# Worked Example: Single and Paired Swaps in a Nanobody Against a Lysosomal Adaptor Protein

The target is late endosomal/lysosomal adaptor and MAPK and MTOR activator 4, from Rhabditomorpha.

Target sequence: MAVDTTFAFLSKIPDQCGYLVISDGAIVKSDGELSNREATMAIVEKILSNTNSGALPSSKFYQITVSYTDHFYTIIESGRYTFVVKRKLHA

Starting nanobody, numbered straight along the chain: QVQLQESGGGLVQAGGSLRLSCAASGSISSLNVMGWYRQAPGKLRELVAAILSDGALVYADSVKGRFTISRDNAKNTVYLQMNSLKAEDTAVYYCNAQRFSRYGDASYWGQGTQVTVSS

The predicted pose of the binder on its target:
């Protein structure tokens, strides 16, 4: 019961079509178009490896947008978790 | 081996604009990511913006809408256009380039350029 409430916000993100939850370099939850997408995790790690985001207090987060023509990713670092959310663009 | 040279930093009033440049030279043909990080005294280094070899544009939420990253492939130069500057944008800005290969990853850094935003 309590485990899934920690990540419940992911299902409420507009136009969300997949996500990863990463902790300690491993996918701990995934869904949709990003189910078990280790390649995406590797790219995210490389982009973030040059930050000290792992030293952030648990009350703070860091958000990045990665934009493509017809979709984008929202990447959120908060505490020990990294969230990668794929979102569709409509237009 | 890759050398990165930043330019364009300086002192600017809040609300103003600056354009940073990062020229890459050396073994640049396989770089996957080029971009900008910043670090203020006593603070963690954070990503500002990056451009991936597949054309994806990356922005930290704190600068999205105000900063624009772009690339001139003929000059092997990446630009950061910084508009609507705020005091909290004051930092040393570092250019970074990364290569991912089966022989290991490589990361390259410029020397940094100071951006100071006065109120």
């Amino acid at each position: 019961m309590a485990v899934d409430t920690t990540f419940a916000f992911l299902s409420k993100i507009p136009d969300q079509c997949g996500y990863l939850v990463i902790s300690d370099g491993a996918i701990v939850k995934s869904d949709g178009e990003l189910s078990n997408r280790e390649a995406t995790m590797a790219i995210v790690e490389k982009i973030l490896s040059n930050t000290n985001s792992g030293a952030l207090p648990s009350s703070k987060f860091y958000q990045i947008t990665v934009s493509y023509t017809d979709h984008f990713y929202t990447i959120i670092e908060s505490g020990r978790y990294t969230f990668v959310v794929k979102r569709k663009l409509h237009a | 081996q890759v050398q990165l040279q930043e330019s364009g930093g300086g002192l600017v009033q809040a609300g103003g604009s600056l354009r940073l440049s990062c020229a890459a030279s050396g073994s640049i043909s396989s770089l996957n990511v080029m971009g900008w990080y910043r670090q203020a005294p006593g603070k963690l280094r954070e990503l500002v913006a990056a451009i991936l070899s597949d054309g994806a544009l990356v922005y930290a939420d704190s600068v999205k809408g105000r900063f624009t990253i772009s690339r001139d492939n003929a000059k092997n130069t990446v630009y950061l256009q910084m508009n609507s500057l705020k005091a909290e944008d004051t930092a040393v800005y570092y250019c970074n380039a990364q290569r991912f290969s089966r022989y290991g990853d490589a990361s390259y850094w410029g020397q940094g350029t100071q951006v100071t935003v006065s109120s």

Every structure and every binding effect described here was computed; none was measured.

1. L57I and Y59W, made together in CDR2 of the starting nanobody, which served as the first reference: a worse binder, by prediction. In the reference, the backbone of the binder's L57 paired with the backbone of the target's S67, and that of Y59 paired with T65, both on a target strand. With I57 and W59 in place, the model no longer settled on a dependable arrangement, so no new contacts can be read from it. The two swaps came together, and the loss cannot be assigned to either. The reference stayed as it was.

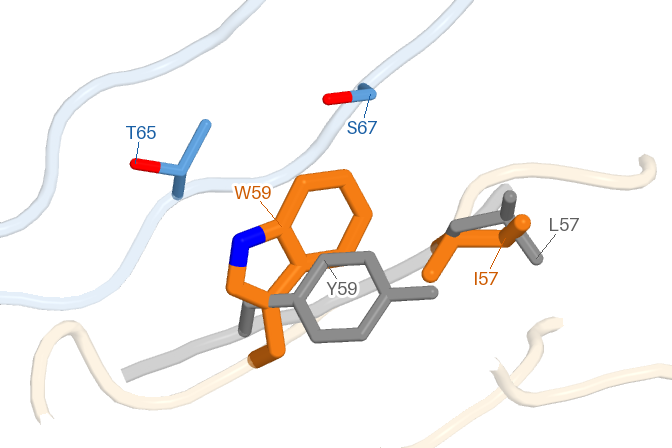
Close-up of L57I and Y59W with target residues T65 and S67; the old side chains are gray, the new ones orange and the target's residues blue. Each close-up shows one of several predicted models, with close polar atoms joined by dashes; some don't hold up in repeat predictions, and the text doesn't count them.

2. Swapped into the reference, the pair Y59R (CDR2) and S107N (CDR3) was predicted to boost binding to the target. R59 kept the backbone pairing with the target's T65 that Y59 had made. In CDR3, S107 had only grazed the target's N50, whereas N107 formed a hydrogen bond with it. Elsewhere, the binder's K64 lost its hydrogen bond to T65. The new bond at N107 may have contributed, since asparagine's polar amide suits a polar partner, but the pair was not tested apart. Both swaps were carried forward into a new reference.

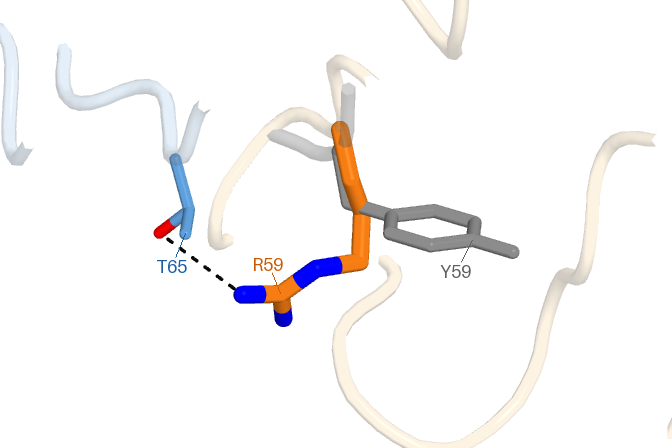
Close-up of Y59R with target residue T65.

3. R59K, applied to this binder in CDR2, yielded a predicted equivalent of the reference. R59 had met the target through its backbone, paired with T65, and K59 kept that pairing. Arginine and lysine are both long and positively charged, which probably explains why so little changed. R59 was retained.

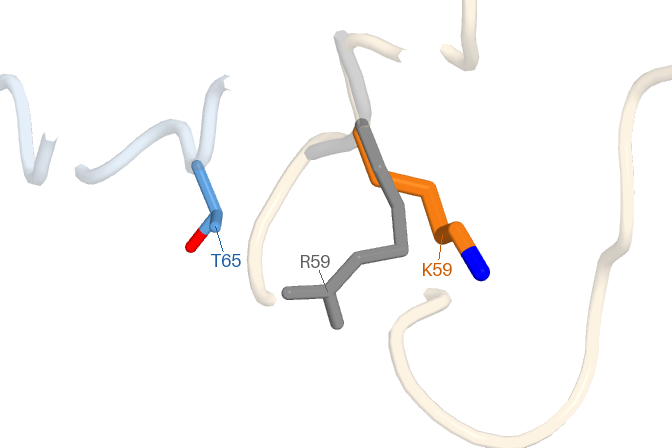
Close-up of R59K with target residue T65.

4. Predicted affinity for the target after A56G, in CDR2: improved. The methyl group of A56 had packed against the target's Y68, while G56, with no side chain, came only lightly near S67 and Y68. Farther off, the binder's F100 gained packing on I43, a residue of the target. A direct contact was thus given up in a design predicted to be better. One possible reason is that the smallest residue relieved crowding at this spot, though the contacts do not prove it. G56 joined the reference.

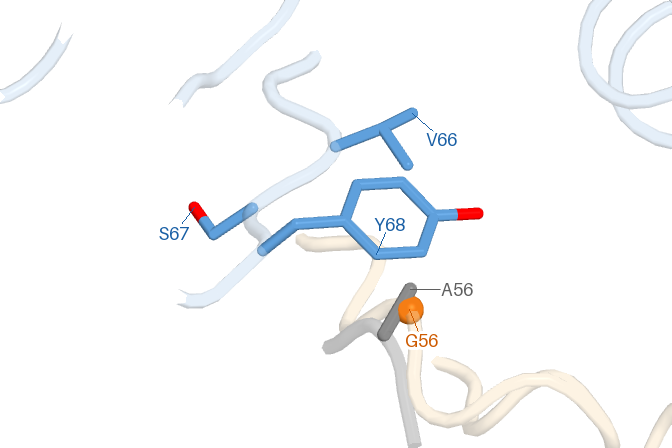
Close-up of A56G with target residues V66, S67 and Y68.

5. The paired change G56E (CDR2) and F100I (CDR3) was predicted to hurt binding badly. In the reference, G56 lay lightly against S67 and Y68, and the ring of F100 packed on the target's I43 and K46. After the swaps, the model offered no trustworthy placement of either residue. E56 brought both bulk and negative charge to a spot that had held no side chain, and I100 removed an aromatic ring; either could have done the harm, and this step cannot separate them. The reference was unchanged.

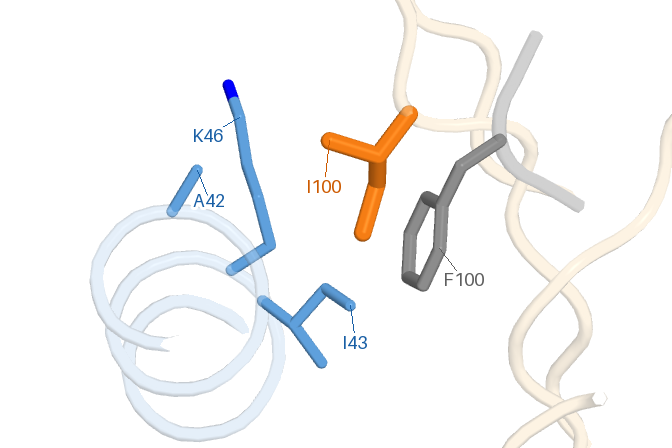
Close-up of F100I with target residues A42, I43 and K46.

6. With L52V, in CDR2, the binder likely ranked alongside the reference. L52 had packed on I43 of the target, and V52 did the same. Both side chains are greasy, and the slightly smaller valine was apparently enough to keep the contact. L52 was retained.

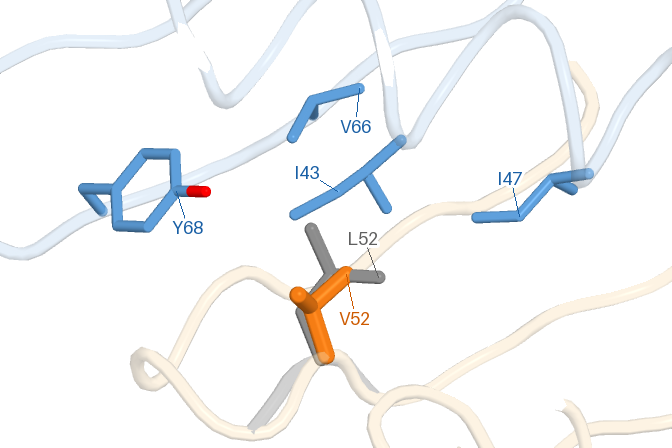
Close-up of L52V with target residues I43, I47, V66 and Y68.

7. L52H, at the same CDR2 position: a far worse binder, by prediction. H52 still packed on I43 and added A39, and the neighboring L57 and V58 gained packing on S67 and on I47 and I64. Against that, the binder's L47 lost its packing on I64, and the backbone pairings of R59 with T65 and D61 with Q63 disappeared. Histidine is more polar than leucine, so it was probably a poor match for this greasy patch. The reference kept L52.

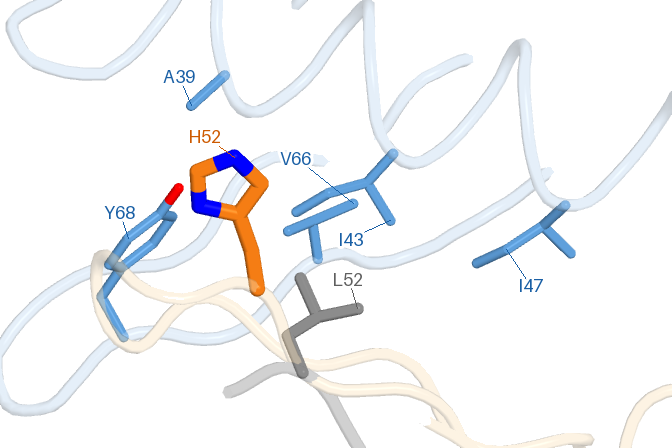
Close-up of L52H with target residues A39, I43, I47, V66 and Y68.

8. Swapped into the reference, V58A, also in CDR2, was predicted not to alter binding to the target. V58 had packed on V66; the smaller A58 made only passing contact with I47, T65 and V66. Elsewhere, the binder's E46 gained packing on Y62, L52 gained packing on I47, and D61 gained a hydrogen bond to Q63. These gains may have offset the lost packing. V58 was retained.

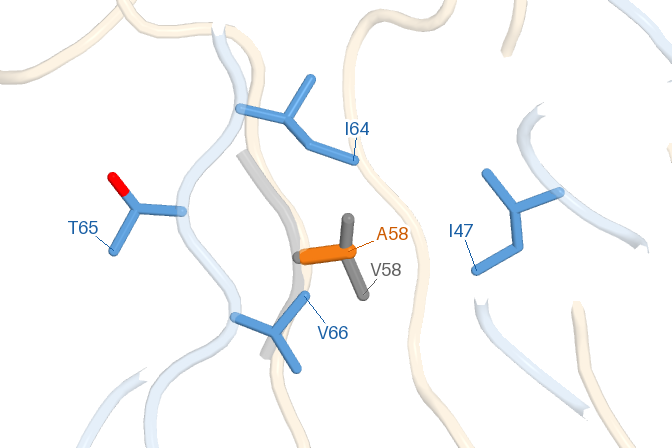
Close-up of V58A with target residues I47, I64, T65 and V66.

9. A106P, applied to this binder in CDR3, yielded a predicted equivalent of the reference. Neither A106 nor P106 held a lasting contact with the target. Other residues did shift: the binder's R45 gained packing on N50, while V33 and L47 lost packing on I47 and Y37 lost its hydrogen bond to N50. The contacts do not explain why those losses carried no predicted cost. A106 was retained.

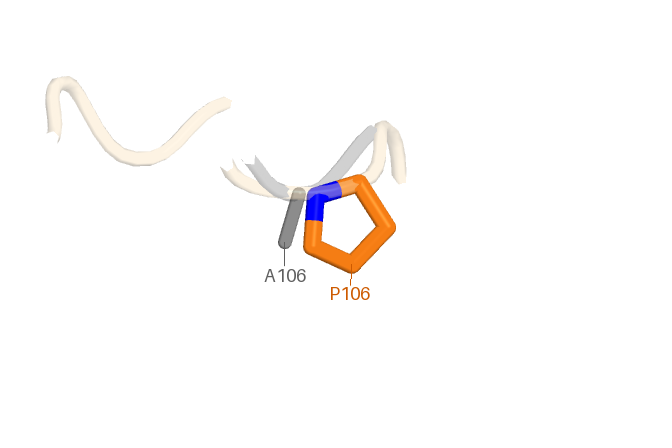
Close-up of A106P, with no target residue near enough to be drawn.

10. Predicted affinity for the target after R59Q, in CDR2: unchanged. Q59 kept the backbone pairing with T65 that R59 had made. Glutamine is polar but uncharged, which suggests that a positive charge was not essential at this position. R59 was retained.

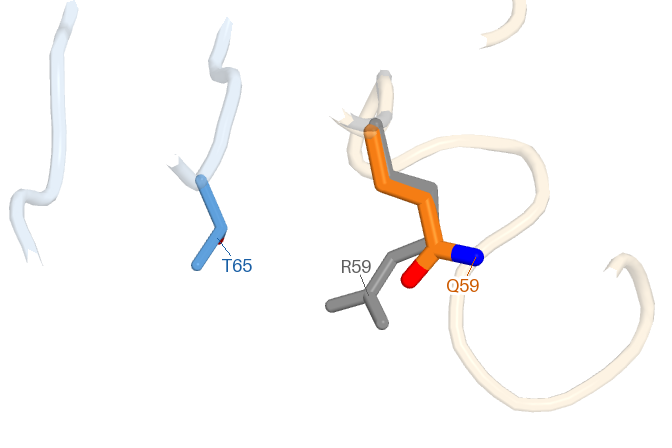
Close-up of R59Q with target residue T65.

11. The R59D change, at the same position, was predicted to hurt binding badly. The binder shifted on the target, the pairing with T65 was gone, and D59 was left with only slight contact with the target's K12. Aspartate is negatively charged, unlike the arginine, lysine and glutamine tried here, and this is a plausible cause, though its shorter side chain may also have mattered. The reference kept R59.

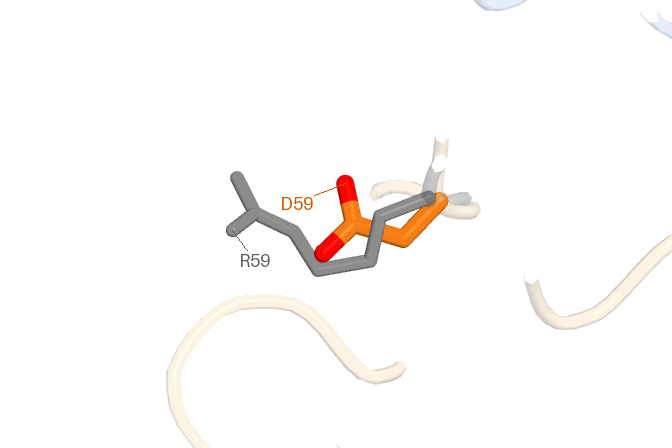
Close-up of R59D, with the earlier binder laid onto the new model and no target residue near enough to be drawn.

12. With G56S, in CDR2, the binder likely ranked far below the reference. G56 had sat lightly against S67 and Y68. In the new model the nanobody docked differently, and S56 had only a faint contact with Q63. Even serine's small side chain may have been too much for this spot. G56 remained in the reference.

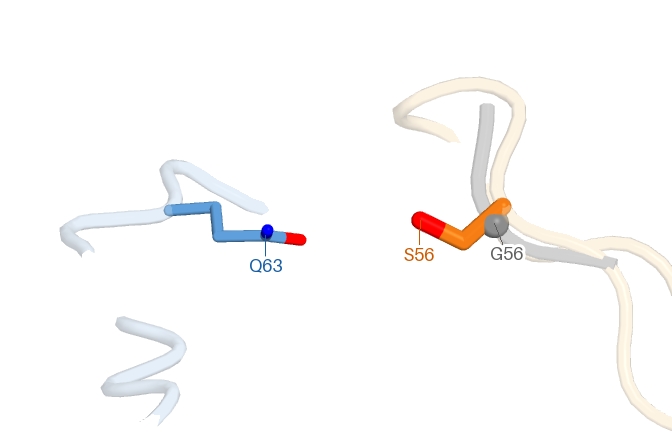
Close-up of G56S with target residue Q63, the earlier binder laid onto the new model.

13. L57Y, in CDR2: a worse binder, by prediction. Y57 kept the backbone pairing with S67 and added packing on that residue, and the binder's V58 gained packing on I64. However, L47 lost its packing on I64, and the backbone pairings of R59 with T65 and D61 with Q63 were lost. The bulk of the tyrosine may have disturbed its neighbors, costing more than its own contact returned. L57 was retained.

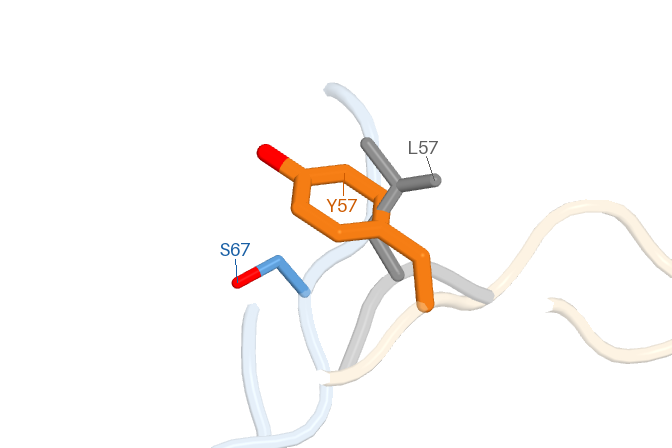
Close-up of L57Y with target residue S67.

14. Swapped into the reference, R59K, tried here a second time, was again predicted not to alter binding to the target. K59 once more paired with T65 through its backbone, as R59 had. The repeat agreed with the earlier reading that either long, positively charged side chain was acceptable. R59 was retained.

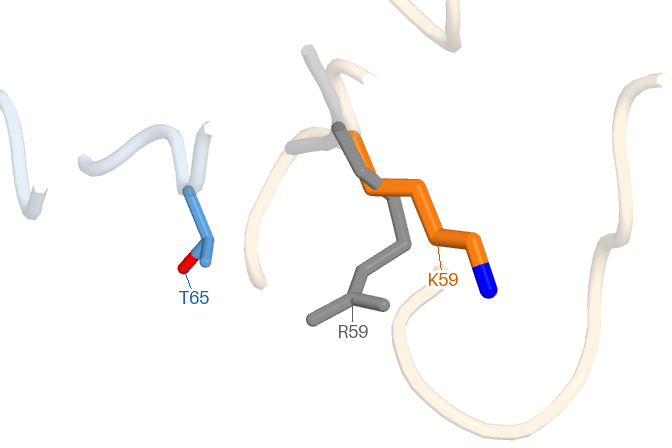
Close-up of the repeated R59K with target residue T65.

15. L52Q, applied to this binder in CDR2, yielded a looser predicted binder of the target. L52 had packed on I43, but Q52 only skimmed I43, V66 and Y68. In CDR3, the binder's Q98 gained a hydrogen bond to N50, which evidently did not make up the difference. Glutamine's polar amide was probably a poor substitute for a greasy side chain here. The reference kept L52.

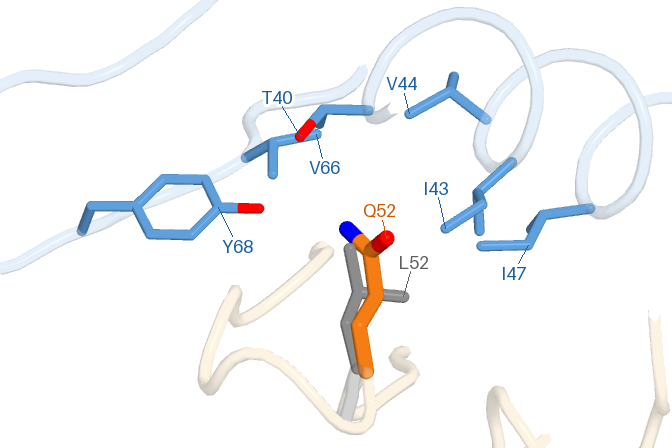
Close-up of L52Q with target residues T40, I43, V44, I47, V66 and Y68.

16. Predicted affinity for the target after V33I, in CDR1: improved. V33 had packed on I47, and I33 packed on both K46 and I47. L52 moved its packing from I43 to I47, V58 also gained packing on I47, and the side chain of Q98 hydrogen-bonded to the backbone of K46. In exchange, Y37 lost its hydrogen bond to N50 and L47 its packing on I47. Isoleucine's slightly larger greasy side chain probably covered the target's helix better. I33 was carried forward.

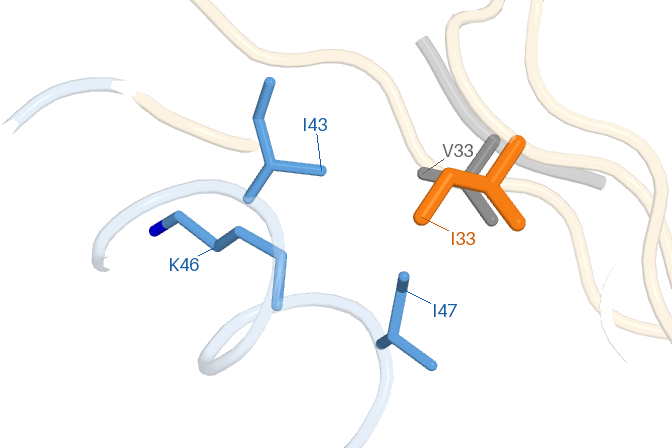
Close-up of V33I with target residues I43, K46 and I47.

The overall best design was therefore the starting nanobody with V33I, A56G, Y59R and S107N, predicted to be a far better binder than the start.

Final sequence: QVQLQESGGGLVQAGGSLRLSCAASGSISSLNIMGWYRQAPGKLRELVAAILSDGGLVRADSVKGRFTISRDNAKNTVYLQMNSLKAEDTAVYYCNAQRFSRYGDANYWGQGTQVTVSS

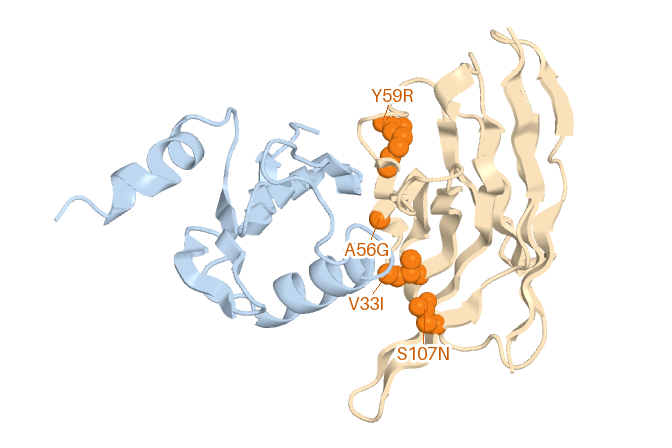
The whole final complex, with the target pale blue, the binder pale orange and the side chains that differ from the start shown as orange spheres.

What this target wants, as far as the predictions go, is a greasy contact on its helix beside a well-kept backbone pairing along its strand. Binder positions 33 and 52 face the helix around I47. The predictions favor isoleucine over valine at 33, and leucine or valine at 52, where polar histidine and glutamine both fared worse. Position 58 tolerated either valine or alanine.

Along the strand, L57, R59 and D61 pair through their backbones with S67, T65 and Q63. Leucine is the safe choice at 57: tyrosine was predicted worse, and isoleucine was tried only alongside Y59W. At 59, arginine, lysine and glutamine were equivalent, while aspartate should be avoided. Position 56 favors glycine; alanine was less good and serine far worse, while glutamate was tested only together with F100I.

Around K46 and N50, the final model favors polar and charged partners. D105 forms a salt bridge with K46, and N96 and N107 hydrogen-bond to N50, though N107 arrived together with Y59R, so its own share is unknown. F100 packs on K46 and is best kept, with the caution that its replacement was never tested alone.